# Antibody Fv mutations against Brucella glutaredoxin

The antibody covers a surface of Brucella glutaredoxin where several loops meet a strand and neighbouring helices. Charged side chains lie there among valines, an isoleucine and a tyrosine.

Target sequence: MTHTSTPHILIYTTPTCPDCHALKRWLSEQGLSYEERDLSEPEIAEEAKARTGVRVAPITIVGSEIFYGTFVRQKPGLLKALGLNDGL

Starting Fv: VH: QVQLVESGGGVVRPGRSLRLSCAASGFTFSKYDMNWVRQAPGKGLEWVAYIEYYSGKKYYRDSVKGRFTISRDDSKNTLYLQMNSLRTEDTAVYYCAREASVDDDEEDFYGVMTVWGLGTTVTVSS VL: DIVMTQSPLSLSVTPGEPASISCRSSQSFLNSNGNPLVDWYLQKPGHSPQLLIYLDEKRFSGVPDRFSGSGSGTEYTLKISRVEAEDVGVYYCMQQLPNRFTFGQGTKLEIK

Predicted structure:
Amino acid sequence: MTHTSTPHILIYTTPTCPDCHALKRWLSEQGLSYEERDLSEPEIAEEAKARTGVRVAPITIVGSEIFYGTFVRQKPGLLKALGLNDGL
Amino acid sequence: QVQLVESGGGVVRPGRSLRLSCAASGFTFSKYDMNWVRQAPGKGLEWVAYIEYYSGKKYYRDSVKGRFTISRDDSKNTLYLQMNSLRTEDTAVYYCAREASVDDDEEDFYGVMTVWGLGTTVTVSS
Amino acid sequence: DIVMTQSPLSLSVTPGEPASISCRSSQSFLNSNGNPLVDWYLQKPGHSPQLLIYLDEKRFSGVPDRFSGSGSGTEYTLKISRVEAEDVGVYYCMQQLPNRFTFGQGTKLEIK
């Protein structure tokens, strides 16, 4: 395959959310770039709800796939969607 | 002290209308999504409606769409439920409930109802 | 649309013994293998409901650590490791979905 781009990753987070920090730390450890939007801004919160129907942080979107819940709960699906293995 | 106080309940015949109020105090009301949840006698909780604080969008359970209207007046710190064409199955205690918000130092945004009123009773009967 | 089904509908528990309440969603969130977001409420006799557990497993402020939540897919569980007298009441699970909330039918917990 001649394409080398990683899927676009968008995250919706809040400044104080522990799972949001865990998600961002993990993405950085994987060397993955992401776009971040702040749910504490009302227009962003409405955007996230309209796009995903989800009312809780963090929300991770990889391409067209939506992941939500705690980071621990998101991680297995994120590994699959990003073509990663669980490197212990 | 954070408080929600419902009023406006009563006994009415089917087909009539009632307007419920929920007076809020102790927090910045205009920054919170607000809900009505009801409980029929001897039955479980049933969500009725919510209204978003920023957009003002309103959402209803299917069985009340077109009959009930949720609204808010941020200048009066009051949530409303206009109930038209009441049916016997609308008989319940009606609770006002505030959702969690980032402004409360809550760690996550989530659609959980962290503050509840004491409820106001609506009885629809002949 | 979504139905949240609790079991059992009532429990009678000896003080100090564990209790377990299940909640099943009729549907998962589509297109993400995402789980339902499940919260748990307790309504003590004569009181308004109160939040216990949110995001499946997180205890709300002031909730004793004998309460725990778990689950995946469409199956969720609230556990009380050692039931105390103040734990009596009706327990509700609730699922968030786009633009609505759905409660389970409730599980009444009584002390033997």
């Amino acid at each position: 395959m001649t394409h080398t781009s990683t899927p676009h990753i968008l995250i919706y987070t809040t400044p104080t959310c522990p799972d949001c920090h865990a998600l961002k730390r993990w993405l950085s450890e994987q060397g993955l770039s992401y776009e971040e939007r702040d749910l504490s801004e009302p227009e962003i919160a409405e955007e996230a709800k309209a796009r995903t129907g989800v009312r809780v942080a963090p929300i991770t979107i990889v391409g067209s796939e939506i992941f939500y819940g705690t980071f621990v709960r998101q991680k297995p699906g994120l590994l699959k969607a990003l073509g990663l293995n669980d490197g212990l | 002290q954070v408080q929600l106080v419902e009023s406006g309940g009563g006994v009415v015949r089917p087909g009539r209308s009632l307007r419920l109020s929920c007076a809020a105090s102790g927090f910045t009301f205009s920054k919170y999504d607000m809900n009505w949840v009801r409980q029929a006698p001897g039955k479980g909780l049933e969500w009725v409606a919510y209204i978003e604080y920023y957009s003002g969008k309103k959402y209803y359970r299917d069985s009340v769409k077109g009959r009930f209207t949720i609204s808010r007046d941020d200048s009066k710190n009051t949530l409303y439920l206009q109930m038209n064409s009441l049916r016997t199955e609308d008989t319940a205690v009606y609770y006002c409930a505030r959702e969690a918000s980032v402004d409360d130092d809550e760690e996550d945004f989530y659609g959980v109802m962290t503050v509840w009123g004491l409820g106001t009773t609506v009885t629809v009967s002949s | 649309d979504i139905v949240m089904t609790q079991s059992p509908l009532s429990l009678s528990v000896t003080p100090g013994e564990p209790a377990s309440i299940s909640c099943r969603s009729s549907q998962s969130f589509l297109n993400s293998n995402g789980n339902p977001l499940v919260d748990w409420y307790l309504q003590k006799p004569g009181h308004s409901p109160q939040l216990l557990i949110y995001l499946d497993e997180k205890r709300f402020s002031g909730v004793p650590d004998r309460f725990s939540g778990s689950g995946s897919g469409t199956e969720y569980t609230l556990k009380i490791s050692r039931v105390e007298a103040e734990d009596v009441g009706v327990y509700y699970c609730m699922q968030q979905l786009p633009n609505r909330f759905t409660f389970g039918q409730g599980t009444k917990l009584e002390i033997k």

All structures and outcomes here are computed, not measured, and real binding may differ. Antibody residues are labelled heavy or light and numbered sequentially along each chain. Each mutant is compared with the baseline, the best design so far.

## Light E57R

Light Glu57 in CDR-L2 grazes target Thr70 and Arg73. With arginine there, the mutant ranks far lower and is dropped. No reliable pose emerges, so the new contacts are unknown. Repulsion between the added positive charge and target Arg73 is a plausible cause.

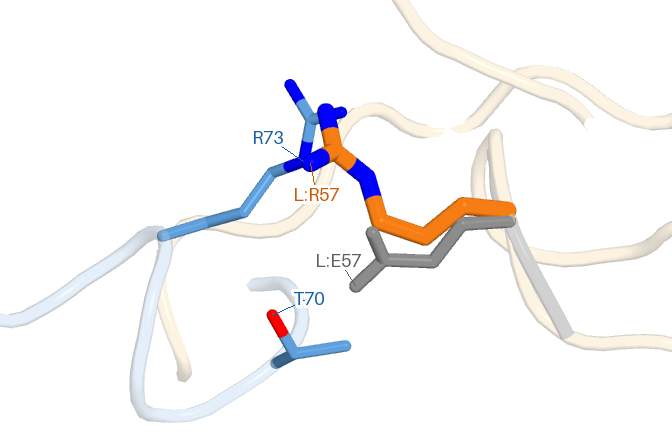
Light E57R laid onto the baseline pose near target Thr70 and Arg73, with the old side chain gray, the new one orange and target residues blue. The close-ups each come from a single predicted structure, whose polar contacts are dashed; some don't hold up in repeat predictions, and the text doesn't count them.

## Heavy Y50D / light N31V

Heavy Tyr50 in CDR-H2 lies against target Arg55 and hydrogen-bonds to it, while light Asn31 in CDR-L1 skims target Ser64, Glu65 and Ile66. The pair scores level with the baseline and is not kept. Heavy Asp50 forms a salt bridge with target Arg55, and light Val31 rests on target Thr52 and Ile66. The mutations may each be neutral, or may cancel.

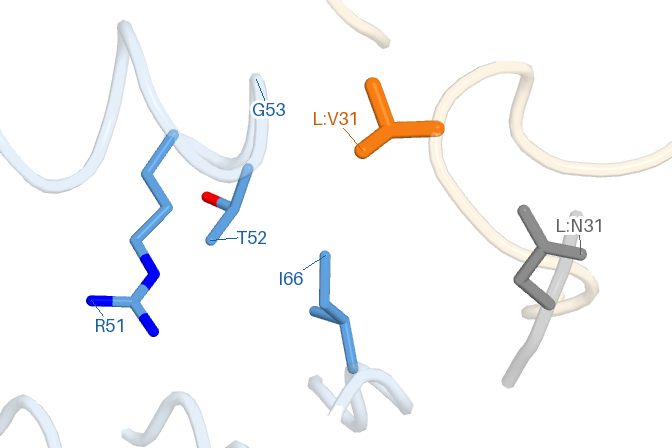
Light N31V near target Thr52 and Ile66, with the baseline laid onto the new pose.

## Heavy E99Y / light S32F

Heavy Glu99 in CDR-H3 forms a salt bridge with target Arg55. Light Ser32 in CDR-L1 touches target Ile66 and hydrogen-bonds to its backbone. This mutant comes out far behind in the prediction, and the baseline stands. The antibody cannot be placed with confidence. Either aromatic ring might crowd the interface, but their effects cannot be separated.

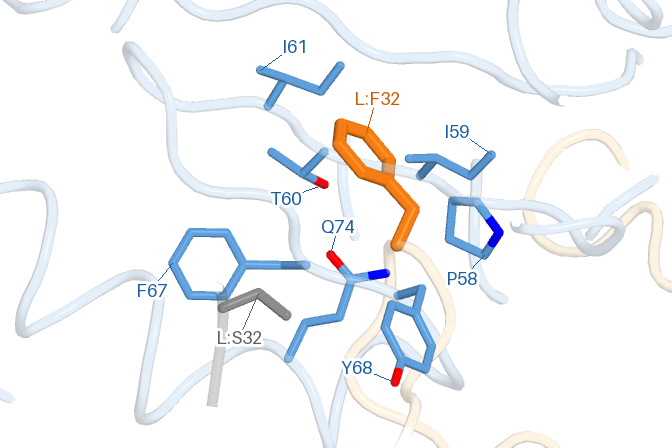
Light S32F laid onto the baseline pose, near target residues including Phe67, Tyr68 and Gln74.

## Light N35L

Light Asn35 in CDR-L1 hydrogen-bonds through its backbone to target Tyr68. Leucine leaves predicted affinity about the same and is not adopted. It lies against target Tyr68, Gly69 and Arg73, but heavy Tyr110 loses its packing with target Val56, and light Asp56 and Gly71 each give up a contact with target Arg73. Gains and losses seem to balance.

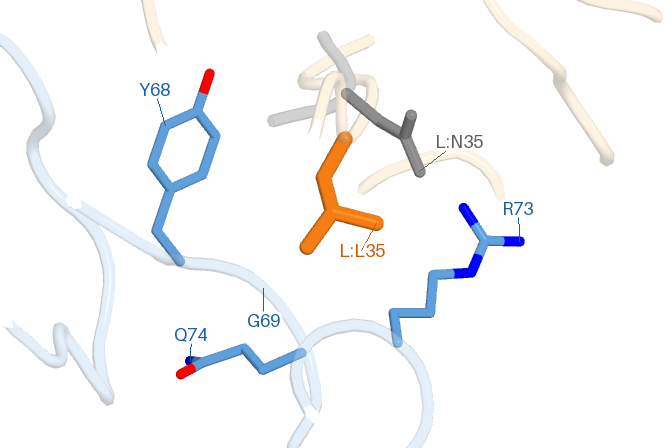
Light N35L beside target Tyr68, Gly69, Arg73 and Gln74.

## Light N35F / light K58D

Light Asn35, with its backbone bond to target Tyr68, now changes alongside light Lys58 in CDR-L2, the salt-bridge partner of target Asp19. The ranking hardly moves, so neither mutation is retained. Light Phe35 meets target Gly69 and Arg73, while light Asp58 only brushes target Thr70. The salt bridge disappears, as does the bond from light Gly71 to target Arg73. The new packing may compensate, or those links may contribute little.

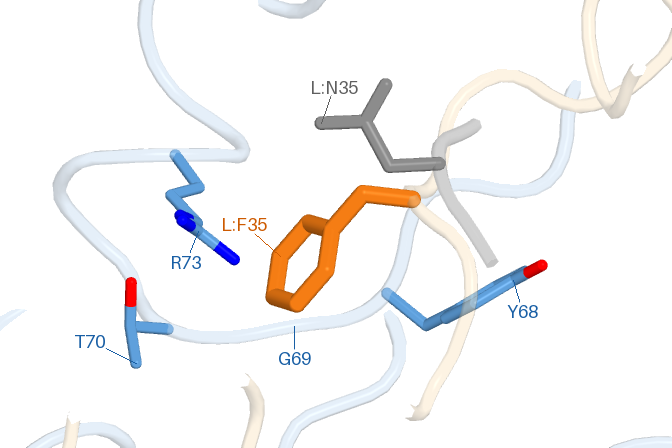
Light N35F with target Tyr68, Gly69, Thr70 and Arg73.

## Light G34L

Light Gly34 in CDR-L1 makes marginal contact with target Tyr68. The leucine mutant roughly ties with the baseline, which stays. Its side chain reaches target Ile66 and Tyr68, and the contacts do not explain why this added packing brings no gain.

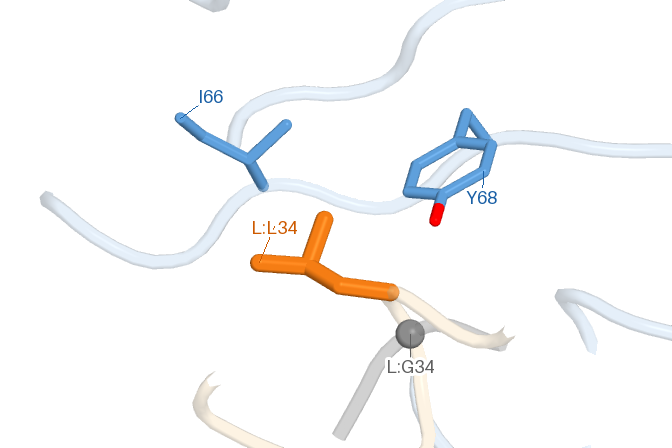
Light G34L next to target Ile66 and Tyr68.

## Heavy D33Q

Heavy Asp33 in CDR-H1 forms salt bridges with target Lys49 and Arg55. Predicted affinity holds steady with glutamine, and aspartate remains in the baseline. Heavy Gln33 just reaches target Lys49, while the backbone of heavy Ser55 gains a hydrogen bond to target Glu46. The salt bridges may be worth little overall, since pairing charges also strips them of water.

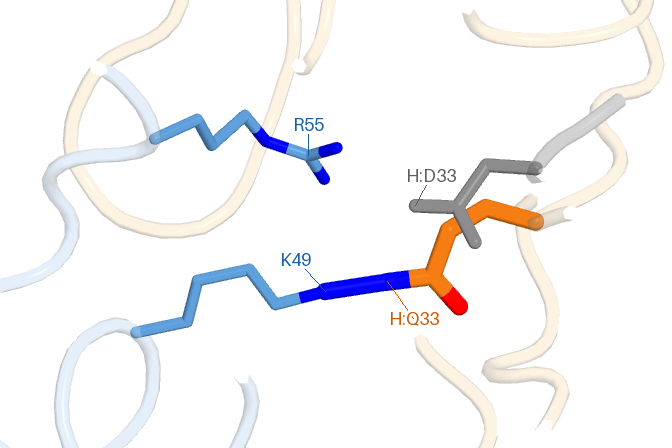
Heavy D33Q with target Lys49 and Arg55.

## Heavy F109L

Heavy Phe109 in CDR-H3 shares a backbone hydrogen bond with target Ala57. Leucine scores about the same and is set aside. It has no steady target contact, but heavy Glu107 now touches target Thr16, heavy Tyr110 meets target Arg55, and heavy Ser55 gains a backbone bond to target Glu46. These adjustments may cover the loss.

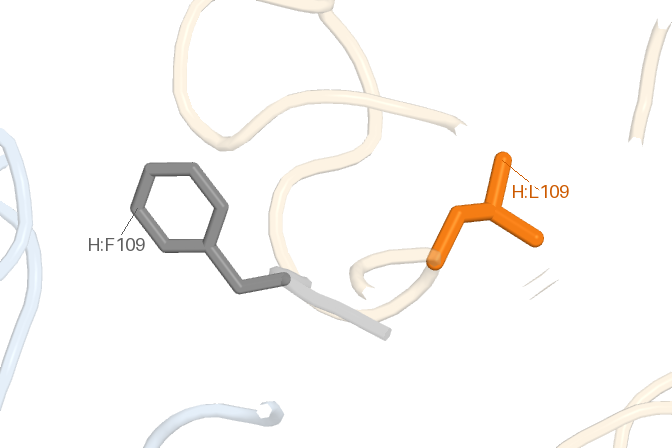
Heavy F109L with the baseline laid onto the new pose and no target residue near enough to draw.

## Heavy F109Y

Heavy Phe109, bonded through its backbone to target Ala57, receives a hydroxyl group. The mutant comes out ahead in the prediction and becomes the baseline. Heavy Tyr109 keeps the bond and also lies against target Arg55. Heavy Glu52 and Ser55 gain contacts with target Glu46, while light Asp56 and Gly71 each lose one with target Arg73. Aromatic rings pair well with arginine's flat, charged end, so the new packing is a likely source of the gain.

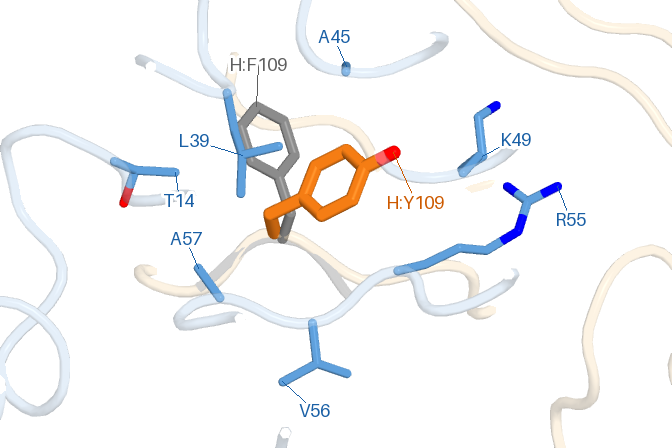
Heavy F109Y among target residues including Leu39, Lys49, Arg55, Val56 and Ala57.

## Light L55V

Light Leu55 in CDR-L2 rests on target Val56. Shortening it to valine makes no clear difference to the score, so leucine stays. Valine reaches the same target residue, suggesting that either aliphatic side chain serves this hydrophobic contact.

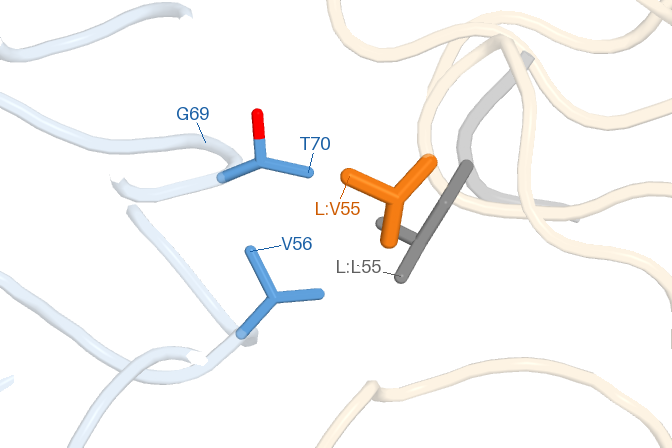
Light L55V near target Val56, Gly69 and Thr70.

## Light S32N

In the current baseline, light Ser32 sits against target Ile66 and Tyr68. The asparagine mutant ranks alongside it and is not carried forward. Light Asn32 hydrogen-bonds to target Glu65 and touches both that residue and target Phe67, apparently trading one set of contacts for an equivalent one.

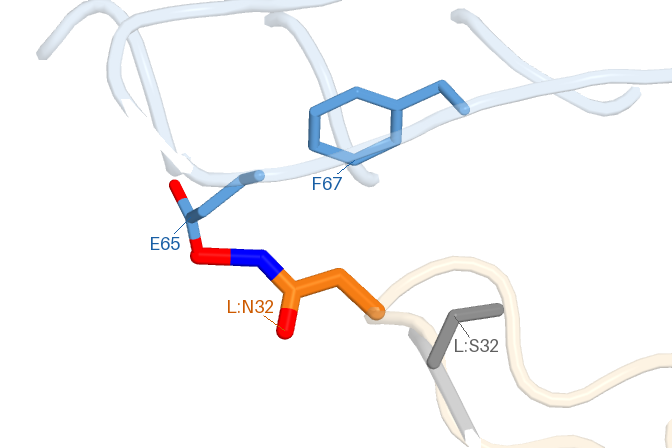
Light S32N by target Glu65 and Phe67, with the baseline laid onto the new pose.

## Heavy Y110W

Heavy Tyr110 in CDR-H3 leans on target Val56. With tryptophan, predicted affinity rises, and the mutation joins heavy F109Y in the baseline. Heavy Trp110 spans target Leu39, Arg55 and Val56 and makes a backbone-to-backbone hydrogen bond with that arginine. Heavy Tyr50 switches its hydrogen bond from target Arg55 to Lys49, and light Leu37 reaches target Val54. The broader ring probably covers this patch more fully, outweighing the lost links from heavy Asp33 to target Lys49 and from heavy Glu52 to target Glu46.

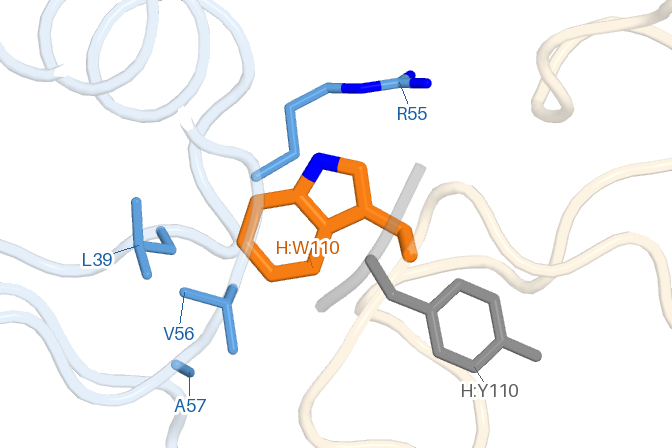
Heavy Y110W with target Leu39, Arg55, Val56 and Ala57.

## Heavy Y54D

Heavy Tyr54 in CDR-H2 lies across target Pro42 and Glu43 on a helix and hydrogen-bonds to the glutamate. Aspartate scores far below the baseline and is discarded. Those contacts vanish, and heavy Asp54 sits near the like charge of target Glu46. Target Lys49 also exchanges heavy Tyr50 for heavy Asp33 and Trp110 as partners. Losing the ring is the likely cost, perhaps compounded by repulsion.

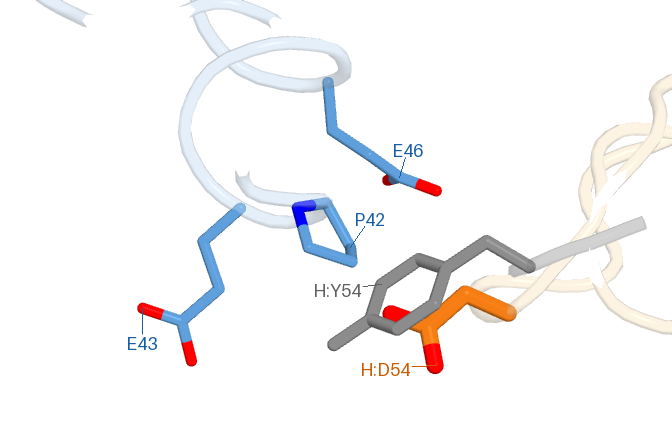
Heavy Y54D beside target Pro42, Glu43 and Glu46.

## Heavy Y54T

Uncharged threonine replaces the same heavy Tyr54 over target Pro42 and Glu43. Predicted affinity falls sharply, and tyrosine is retained. Heavy Thr54 reaches target Pro42 but not Glu43. Since no charge is added, the missing reach and hydrogen bond of tyrosine seem the best explanation for both results at this position.

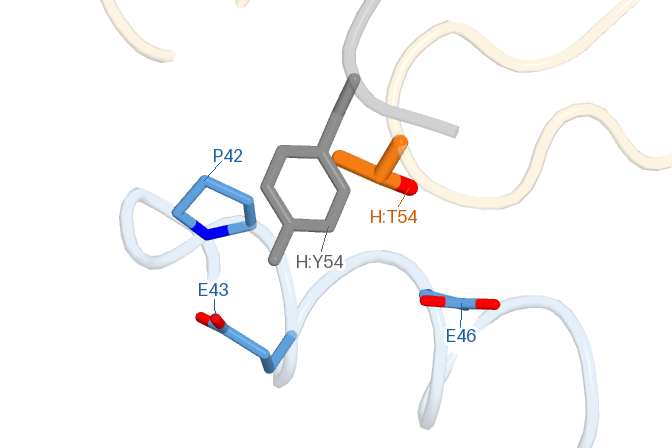
Heavy Y54T beside target Pro42, Glu43 and Glu46.

## Heavy E99Q / light Q96S

Heavy Glu99 holds its salt bridge to target Arg55, which light Gln96 in CDR-L3 only grazes. The double mutant is superior by the score and becomes the baseline. Heavy Gln99 keeps only slight contact, while light Ser96, heavy Tyr50 and the backbone of light Leu97 hydrogen-bond to target Arg55, and heavy Tyr109 settles against it. The arginine loses its salt bridge with heavy Asp33 and its packing with heavy Tyr50, and heavy Asp108 leaves target Cys17. The smaller serine may give the arginine room among neutral partners, though neither mutation can be credited alone.

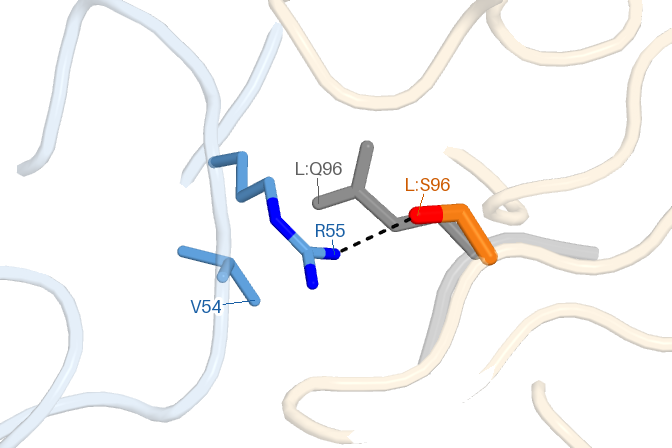
Light Q96S with target Val54 and Arg55.

## Heavy E99Q/F109Y/Y110W with light Q96S

The best design overall carries these four mutations. It ranks far higher than the start, and its predicted interface is confident.

Final Fv: VH: QVQLVESGGGVVRPGRSLRLSCAASGFTFSKYDMNWVRQAPGKGLEWVAYIEYYSGKKYYRDSVKGRFTISRDDSKNTLYLQMNSLRTEDTAVYYCARQASVDDDEEDYWGVMTVWGLGTTVTVSS VL: DIVMTQSPLSLSVTPGEPASISCRSSQSFLNSNGNPLVDWYLQKPGHSPQLLIYLDEKRFSGVPDRFSGSGSGTEYTLKISRVEAEDVGVYYCMQSLPNRFTFGQGTKLEIK

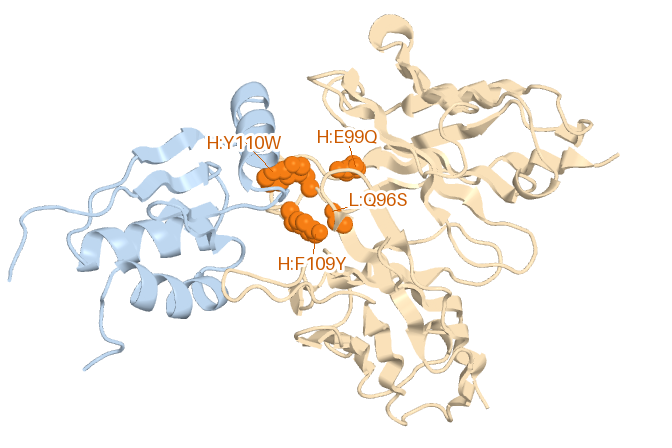
The whole final complex, with the target pale blue, the antibody pale orange and side chains that differ from the start as orange spheres.

## What the predictions favor

The modelled interface centres on target Arg55 and Val56, with target Leu39 alongside. Here the predictions favor tyrosine at heavy 109 and tryptophan at heavy 110. They also favor neutral hydrogen-bond partners for the arginine, as seen when light Ser96 accompanies heavy Gln99, and a salt bridge to it appears dispensable. Heavy 54 is best left as tyrosine, covering target Pro42 and Glu43.

Around this centre, light Leu37 and Leu55 supply hydrophobic contacts. Opposite charges pair heavy Glu52 with target Lys49, heavy Lys57 with target Glu46, and light Asp56 and Glu57 with target Arg73. Extra hydrophobic bulk at light 34 or 35 brings no predicted benefit.

The predictions argue against short polar side chains at heavy 54, arginine at light 57 near target Arg73, and aromatic rings introduced together at heavy 99 and light 32.